# Nanobody substitutions at the T83 site of a bacterial CBS domain-containing protein

The most distinctive feature of this site was a loop threonine whose main chain paired with the main chain of the nanobody's CDR3. Around it lay a greasy isoleucine, an aspartate and a helix face offering leucine, arginine, alanine and glutamate. The target was a bacterial CBS domain-containing protein, and the sequence shown may be one domain of it.

Target: MYSRVEDILKEKGNQIWSVSPDDTLLTTLLKLAEKNVGALLVMDGERIAGIVSERDIVREIALHRACVLDAPIKAFMTEDVITVNSQTTVDECMQLMTRAHIRHLPVVEGGKLVGIISIGDVVKKVIEGQASMIDDLEGYITGDKFGR

Starting nanobody: EVQLVESGGGLVEAGGSLRLSCVASGLTSRIKTMAWFRQVPGQEREFVSHILWNLGITYYADSVKGRFTISRDNAKNAMYLQMNELKPDDTAVYYCAAMKSKFFGPLDPEELDFWGQGTQVTVSS

Folding the sequences together gives this model.
């Protein structure tokens, strides 16, 4: 019923991949590929300066009709990031992502960054919950749960 | 540099309604999230509701969900809390609060940057 962000982090892990605002587009692309992730946090010290995603980079290159590998990643990042905490429910995250048109949420606990979740992570958790509910309902229908 | 002023508190019978207002002034462009908290004497401040200022996306504590509605008026730099179906347990000092970052979910008081002075809400049985 109420899977929470902490449940996603337990399965996915708490690893956070980031770059600094002055890191180049090339450095960022290499890290996205190496870590096999769709987005990176842009960190200025302990502060979340923004998020940069593969989608954002592709869009910017297409709009400018150019790929400037030495450009600083702060030129490509999305600022004013919405964060959640580990107690926010998966359903609440899905509603937020839909309403705000965002695909990634940094997770902050006690003012400190503890993880990042994607819409893919959220959807996977919703699907797993639905599959578990279907299994329980099938048990009631077949009588397995009633000791038949 | 950001000032928050609450109003609209008072005495109301159980089952009644009350609307709180919070007007923000000063460097209000810095505000990204506004929230309501409440406090019973001798207890810590309890999160009630918040709104993401630019997007209008709302979040409610379970204890008030379905009964309270947070809203905003950008032209007046004002936030409102419509409190319906009030219970004696809702008796508290209600605080307006704001923060410089966008956050969605339950908030702890330590995460807020600016606070109002509070307005008393008393619900009689």
């Amino acid at each position: 019923m109420y899977s929470r962000v902490e449940d996603i982090l337990k399965e996915k892990g708490n690893q956070i991949w980031s770059v600094s605002p002055d890191d180049t587009l090339l450095t960022t692309l290499l890290k996205l590929a190496e870590k096999n992730v769709g987005a990176l946090l842009v960190m200025d010290g302990e502060r979340i300066a923004g998020i940069v995603s593969e989608r954002d980079i592709v869009r910017e290159i297409a709009l400018h009709r150019a790929c400037v590998l030495d450009a600083p990643i702060k030129a490509f990042m999305t600022e004013d990031v919405i964060t959640v905490n580990s107690q926010t429910t998966v359903d609440e995250c899905m509603q937020l992502m839909t309403r705000a048109h965002i695909r990634h949420l940094p997770v902050v606990e006690g003012g400190k960054l503890v993880g990042i979740i994607s819409i893919g992570d959220v959807v996977k958790k919703v699907i797993e919950g639905q599959a578990s509910m279907i299994d329980d309902l099938e048990g009631y229908i077949t009588g397995d749960k009633f000791g038949r | 540099e950001v000032q928050l002023v609450e109003s609209g508190g008072g005495l109301v019978e159980a089952g009644g309604s009350l609307r709180l207002s919070c007007v923000a002034s000063g460097l209000t462009s810095r505000i990204k999230t506004m929230a309501w908290f409440r406090q019973v004497p001798g207890q810590e401040r309890e999160f009630v509701s918040h709104i993401l200022w630019n997007l209008g996306i709302t979040y409610y504590a379970d204890s008030v969900k379905g009964r309270f509605t947070i809203s905003r008026d950008n032209a007046k730099n004002a936030m409102y809390l419509q409190m319906n179906e009030l219970k004696p347990d809702d008796t508290a000092v209600y605080y307006c609060a704001a923060m410089k970052s966008k956050f969605f979910g339950p908030l702890d008081p330590e995460e807020l940057d600016f606070w109002g002075q509070g307005t008393q809400v008393t619900v009689s049985s």

Numbering was sequential along each chain, so nanobody positions did not follow an antibody scheme. Every structure and binding outcome here was computed from modelled complexes of target and nanobody; none was measured.

The threonine was the target's T83, flanked by I82 and V84. In the starting model, K102 and F104 of CDR3 made main-chain hydrogen bonds to it, and F104 also lay against the target's E92 and L96. From CDR2, L52 covered I82, I57 covered L96, R99 and A100, and Y59 hydrogen-bonded to E92. K32 of CDR1 formed a salt bridge with D80. Each mutant below was built on the baseline, meaning the best design up to that point.

## F103Q

F103 sat in CDR3, where its ring rested on the target's T83, V84 and N85. This substitution put a polar, uncharged side chain there.

Predicted binding was stronger, and Q103 entered the baseline. The new side chain made only light contact with T83, N85 and V108, less than the phenylalanine had. The contacts therefore did not explain the gain, though a polar side chain may have suited the polar T83 and N85.

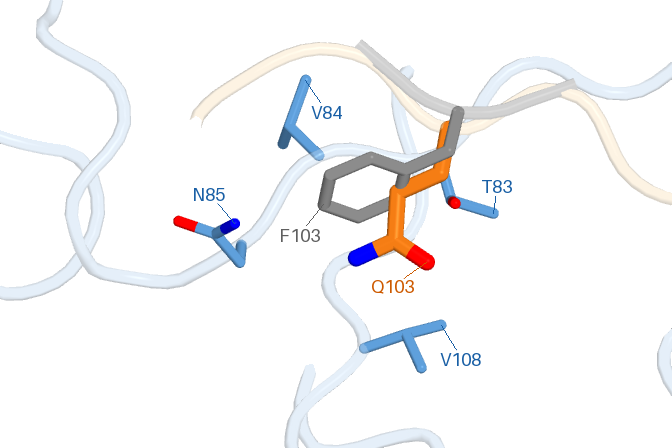
Close-up of F103Q, with the old side chain in gray, the new one in orange and the target's T83, V84, N85 and V108 in blue. These views use one predicted model apiece and draw its polar contacts as dashes; the description keeps to bonds found in a majority of the models.

## E111T

E111, late in CDR3, only grazed the target's G110 and G111. The substitution exchanged its negative charge for a small, neutral, polar side chain.

Predicted binding was essentially unchanged, and the baseline kept E111. T111 had no lasting contact with the target, while Q103 gained a hydrogen bond to the backbone of V108. The old contact was so slight that losing it probably cost little.

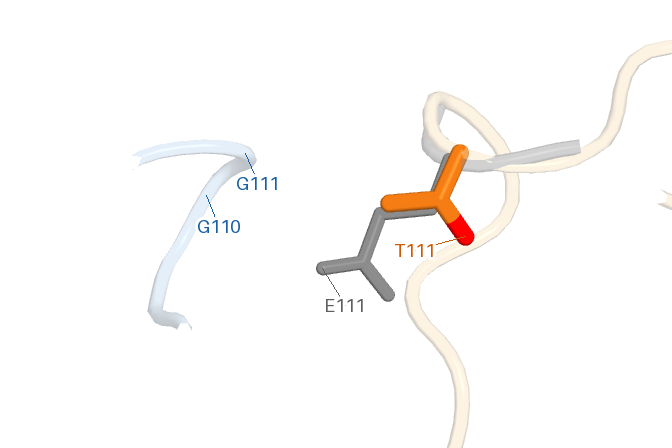
Close-up of E111T beside the target's G110 and G111.

## L52F

L52, in CDR2, lay against the target's I82. The substitution kept the side chain nonpolar but made it larger and aromatic.

The mutant came out with stronger predicted binding, so F52 joined Q103 in the baseline. F52 still covered I82. Elsewhere Y59 lost its packing on E92, and F104 lost contact with V84 and a backbone hydrogen bond to T88. The likely reason for the gain was the larger nonpolar surface offered to I82, which seemingly outweighed those losses.

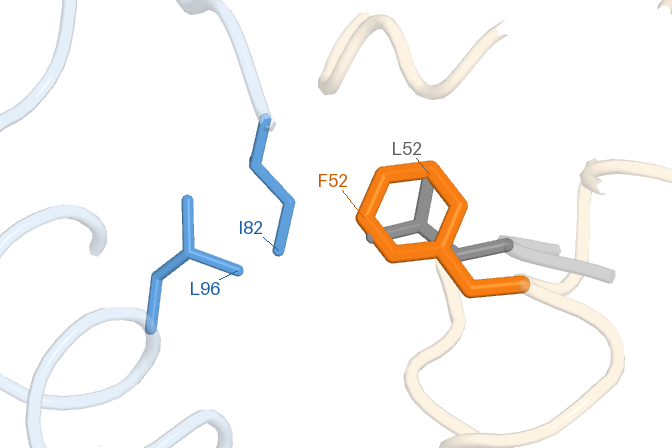
Close-up of L52F beside the target's I82 and L96.

## F52Y with I57V

Two CDR2 positions changed together. F52 rested on the target's I82, and I57 on L96 and R99. F52Y added a hydroxyl to the ring, while I57V trimmed a nonpolar side chain.

Predicted binding was far weaker, and the baseline stayed as it was. Neither new side chain could be placed reliably in the model, so their contacts remained unknown. A polar group near I82 and a smaller side chain near L96 could each have hurt, but this mutant could not separate them.

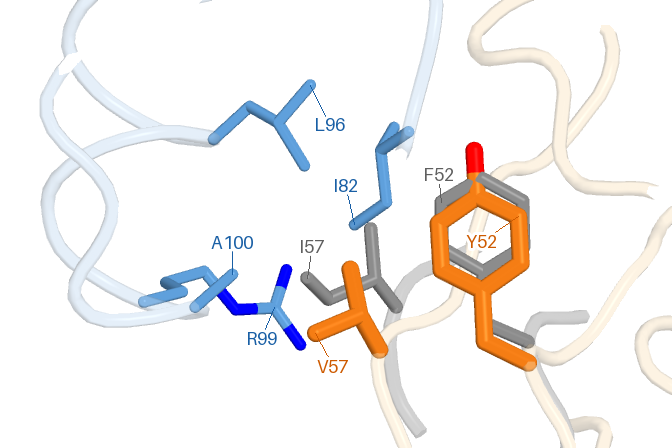
Close-up of I57V and F52Y beside the target's I82, L96, R99 and A100.

## F52N

This mutant changed position 52 alone, replacing the phenylalanine on the target's I82 with a small, polar asparagine.

It was predicted to bind far more weakly, and F52 was retained. The model gave no dependable position for N52. The probable cause was the loss of nonpolar surface against I82, which a polar amide replaced poorly.

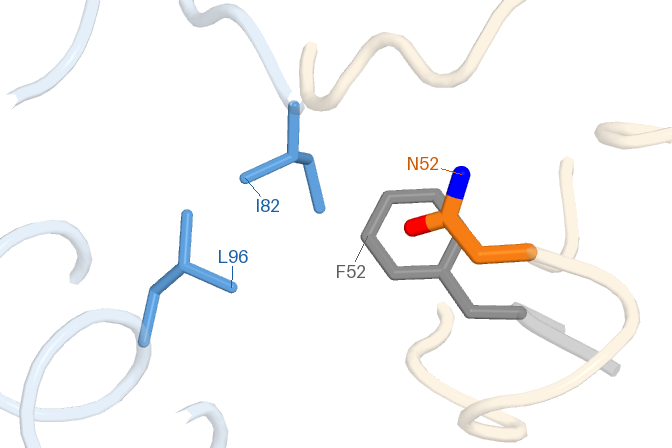
Close-up of F52N beside the target's I82 and L96.

## F104G

F104, in CDR3, paired with T83 through its backbone while its ring covered the target's T88, E92 and L96. Glycine removed the whole side chain.

Predicted binding was much weaker, and the baseline did not change. G104 kept the backbone pairing with T83 and added a backbone hydrogen bond to T88. Nearby, F52 reached L96, Y59 packed on E92 and Q103 hydrogen-bonded to T83, while I57 lost L96. The main-chain bonds evidently did not compensate, which suggests that the ring's nonpolar surface mattered in its own right.

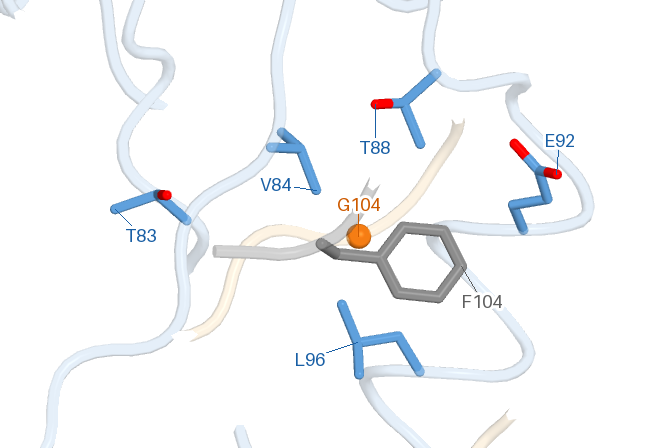
Close-up of F104G beside the target's T83, V84, T88, E92 and L96.

## Q103Y

In the baseline, Q103 touched the target's T83 only lightly. Tyrosine brought back an aromatic ring at this CDR3 position, now with a hydroxyl.

Predicted binding hardly moved, and Q103 stayed. Y103 nonetheless packed on T83, V84 and N85 and hydrogen-bonded to N85, and L55 gained contact with A100. Nothing in the contacts showed why this richer set brought no benefit.

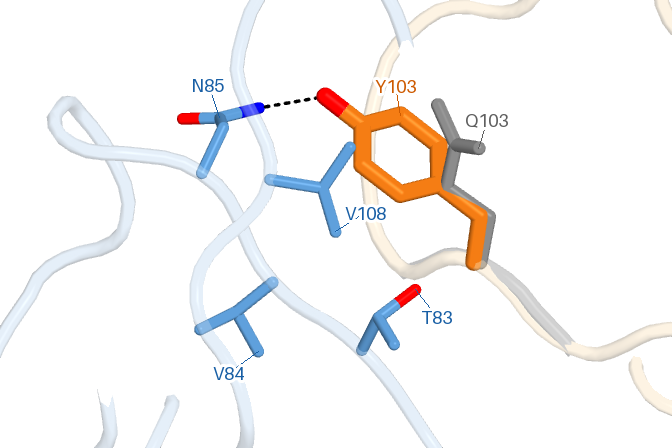
Close-up of Q103Y beside the target's T83, V84, N85 and V108.

## L55E

L55, in CDR2, met the target through a hydrogen bond from its backbone to R99. The substitution gave its side chain a negative charge.

The prediction was about level with the baseline, which kept L55. E55 preserved the backbone bond to R99 and packed on A100, but its charge sat close to that of the target's D80. The added packing may have been offset by repulsion between the two acids.

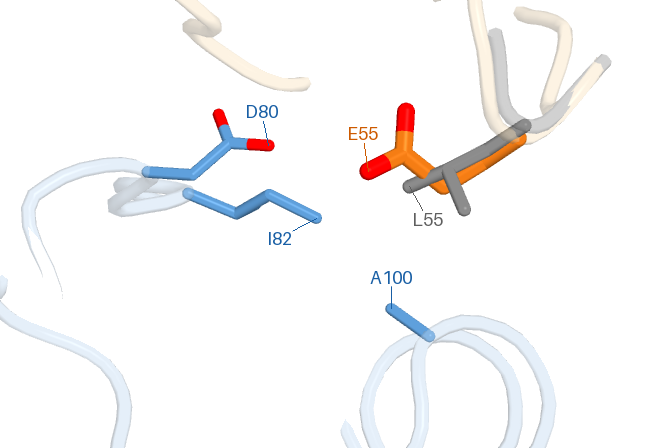
Close-up of L55E beside the target's D80, I82 and A100.

## F52E

Position 52 changed again, with F52 still covering the target's I82. Here the ring gave way to an acidic side chain.

Predicted binding was far weaker, and F52 stayed in place. E52 held no lasting contact with the target, even though L55 gained A100, Y59 gained E92 and F104 gained V84. A charged group was probably a poor partner for nonpolar I82.

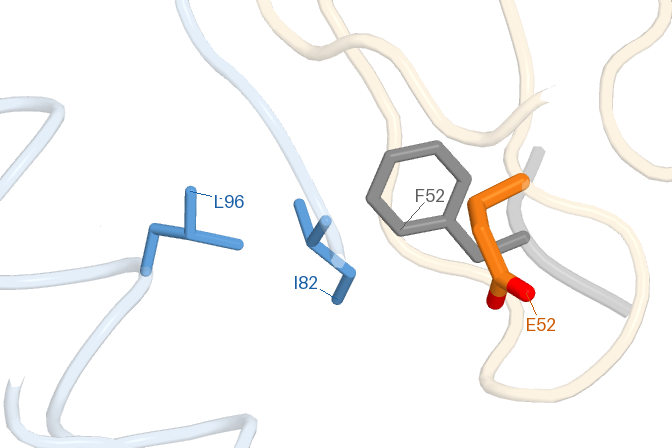
Close-up of F52E beside the target's I82 and L96.

## Y59V

Y59, in CDR2, brushed against the target's E92 in the baseline. Valine removed both the ring and the hydroxyl.

This mutant had weaker predicted binding, though the drop was not among the large ones, and Y59 was kept. V59 made no lasting contact with the target. Valine could not hydrogen-bond to E92 through its side chain, which may have contributed, but the baseline contact was too light to account fully for the result.

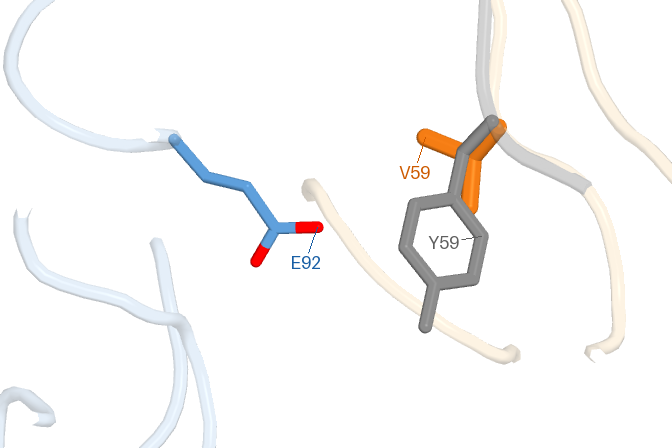
Close-up of Y59V beside the target's E92.

## F104I

F104 again paired with T83 through its backbone and covered the target's T88, E92 and L96 with its ring. Isoleucine kept a nonpolar side chain but lost the aromatic ring.

Predicted binding was far weaker, and the baseline kept F104. I104 had no trustworthy position in the model. Together with the glycine mutant, this suggested that the site needed the larger aromatic surface, not merely some nonpolar side chain.

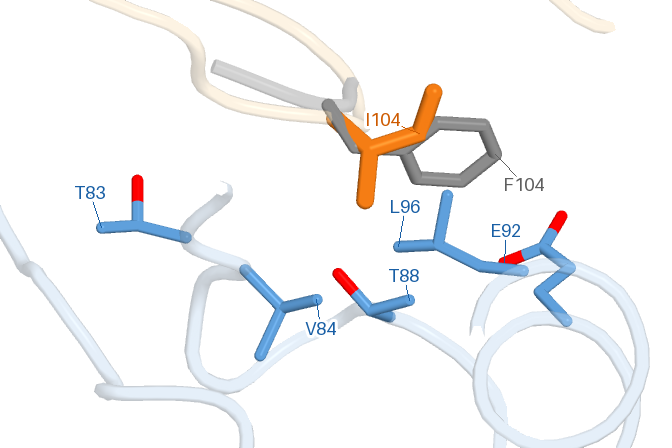
Close-up of F104I beside the target's T83, V84, T88, E92 and L96.

## L112I

L112, near the end of CDR3, had no lasting contact with the target. Isoleucine was a close match in size and polarity.

Predicted binding was much the same as before, and L112 remained. I112 made no lasting contact either, so a neutral result was consistent with a mild change away from the interface.

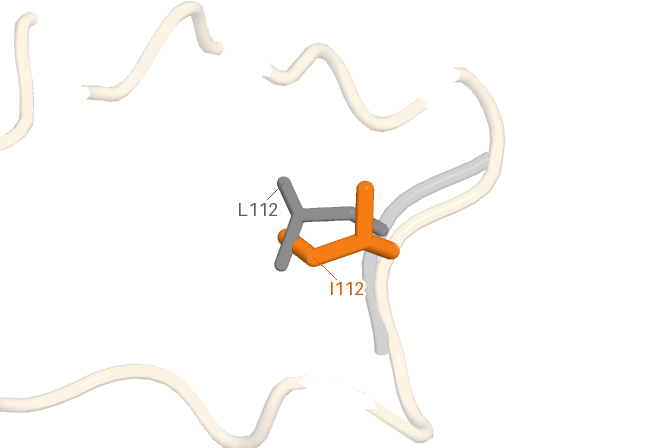
Close-up of L112I, with no target residue close enough to be drawn.

## I57W

I57, in CDR2, lay on the target's L96 and R99. Tryptophan put a much larger aromatic side chain in its place.

Predicted binding was far weaker, and I57 was retained. Yet W57 covered L96, R99 and A100, Y59 packed on E92, and Q103 hydrogen-bonded to the backbone of V108. F104 gained a backbone hydrogen bond to T88 but lost its packing on T88 and E92. The bulk of tryptophan may have disturbed F104, at a cost greater than the new contacts repaid.

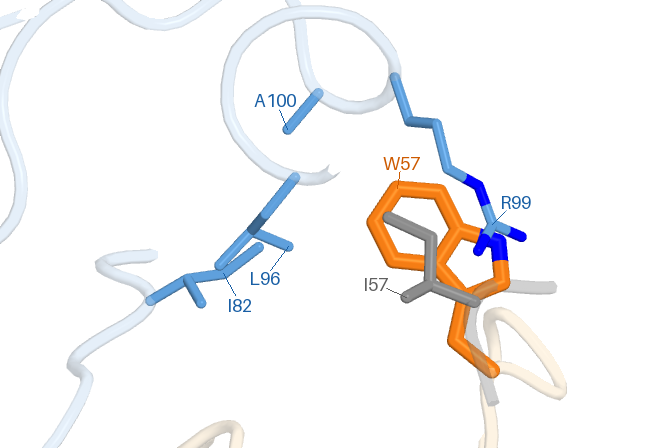
Close-up of I57W beside the target's I82, L96, R99 and A100.

## L55E with Q103H

This mutant joined a CDR2 substitution with one in CDR3. L55 held R99 through its backbone, and Q103 lightly touched T83. L55E introduced an acid, and Q103H an aromatic ring able to hydrogen-bond.

Predicted binding was stronger, and both E55 and H103 entered the baseline. E55 behaved as it had alone, keeping the bond to R99, packing on A100 and sitting near D80. H103 hydrogen-bonded to T83 and packed on T83, V84 and N85. Since L55E alone had been neutral, H103 or the pairing probably supplied the gain, but Q103H was never tested by itself.

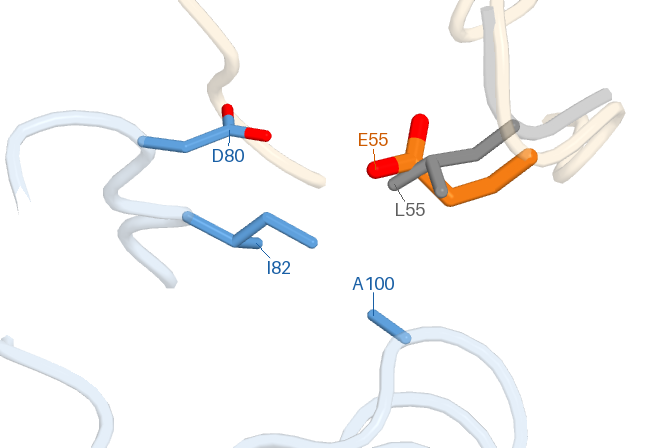
Close-up of L55E beside the target's D80, I82 and A100.

## K32Y with I57T

K32, in CDR1, came only slightly near the target's D80 in the baseline, while I57 packed on L96 and R99. K32Y removed a positive charge, and I57T replaced a nonpolar side chain with a smaller, more polar one.

The mutant was predicted to bind far more weakly, and neither substitution was kept. Y32 found no lasting contact, and T57 only skimmed L96 and R99. Lost nonpolar packing at 57 was a plausible cause, but the loss of charge at 32 could not be excluded.

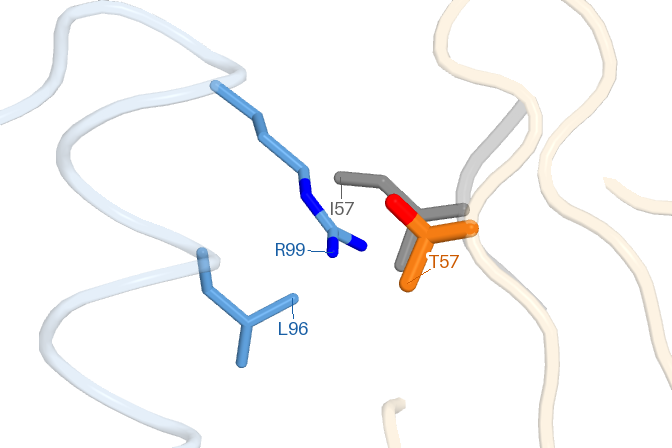
Close-up of I57T beside the target's L96 and R99.

## The final design

The best design was the L55E and Q103H mutant, which also carried L52F. Relative to the start, it had F52, E55 and H103, and its predicted binding was far stronger. The model was confident about its interface, in which K102 formed a salt bridge with the target's D80, packed on I82 and paired with T83 through its backbone.

Final nanobody: EVQLVESGGGLVEAGGSLRLSCVASGLTSRIKTMAWFRQVPGQEREFVSHIFWNEGITYYADSVKGRFTISRDNAKNAMYLQMNELKPDDTAVYYCAAMKSKHFGPLDPEELDFWGQGTQVTVSS

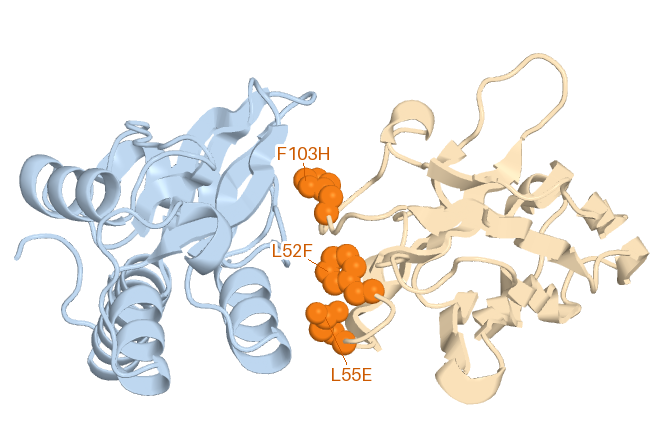
The whole final complex, with the target in pale blue, the nanobody in pale orange and the side chains that differ from the start as orange spheres.

## What this target wants from a binder

The predictions favored a nonpolar, aromatic side chain at position 52, against the target's I82. Phenylalanine did better than leucine, while asparagine and glutamate did far worse. Tyrosine also appeared in a much weaker mutant, but alongside I57V.

Position 104 favored phenylalanine, covering T88, E92 and L96 while its backbone paired with T83. Neither glycine nor isoleucine was an adequate substitute. At position 57, isoleucine was favored over the oversized tryptophan. Valine and threonine also fared badly there, though each was tested with a second substitution.

Position 103 was more forgiving. Glutamine improved on phenylalanine, tyrosine matched glutamine, and histidine appeared in the best design, with its own share of the gain unresolved. Glutamate at 55 was tolerated despite lying near D80. Tyrosine was favored over valine at 59, and positions 111 and 112 accepted the mild changes tried.

The predictions advised against polar or charged groups facing I82, and against losing the ring at 104. They also cautioned against judging a design by added contacts alone: Q103Y gained several without benefit, and I57W gained some while its predicted binding fell sharply.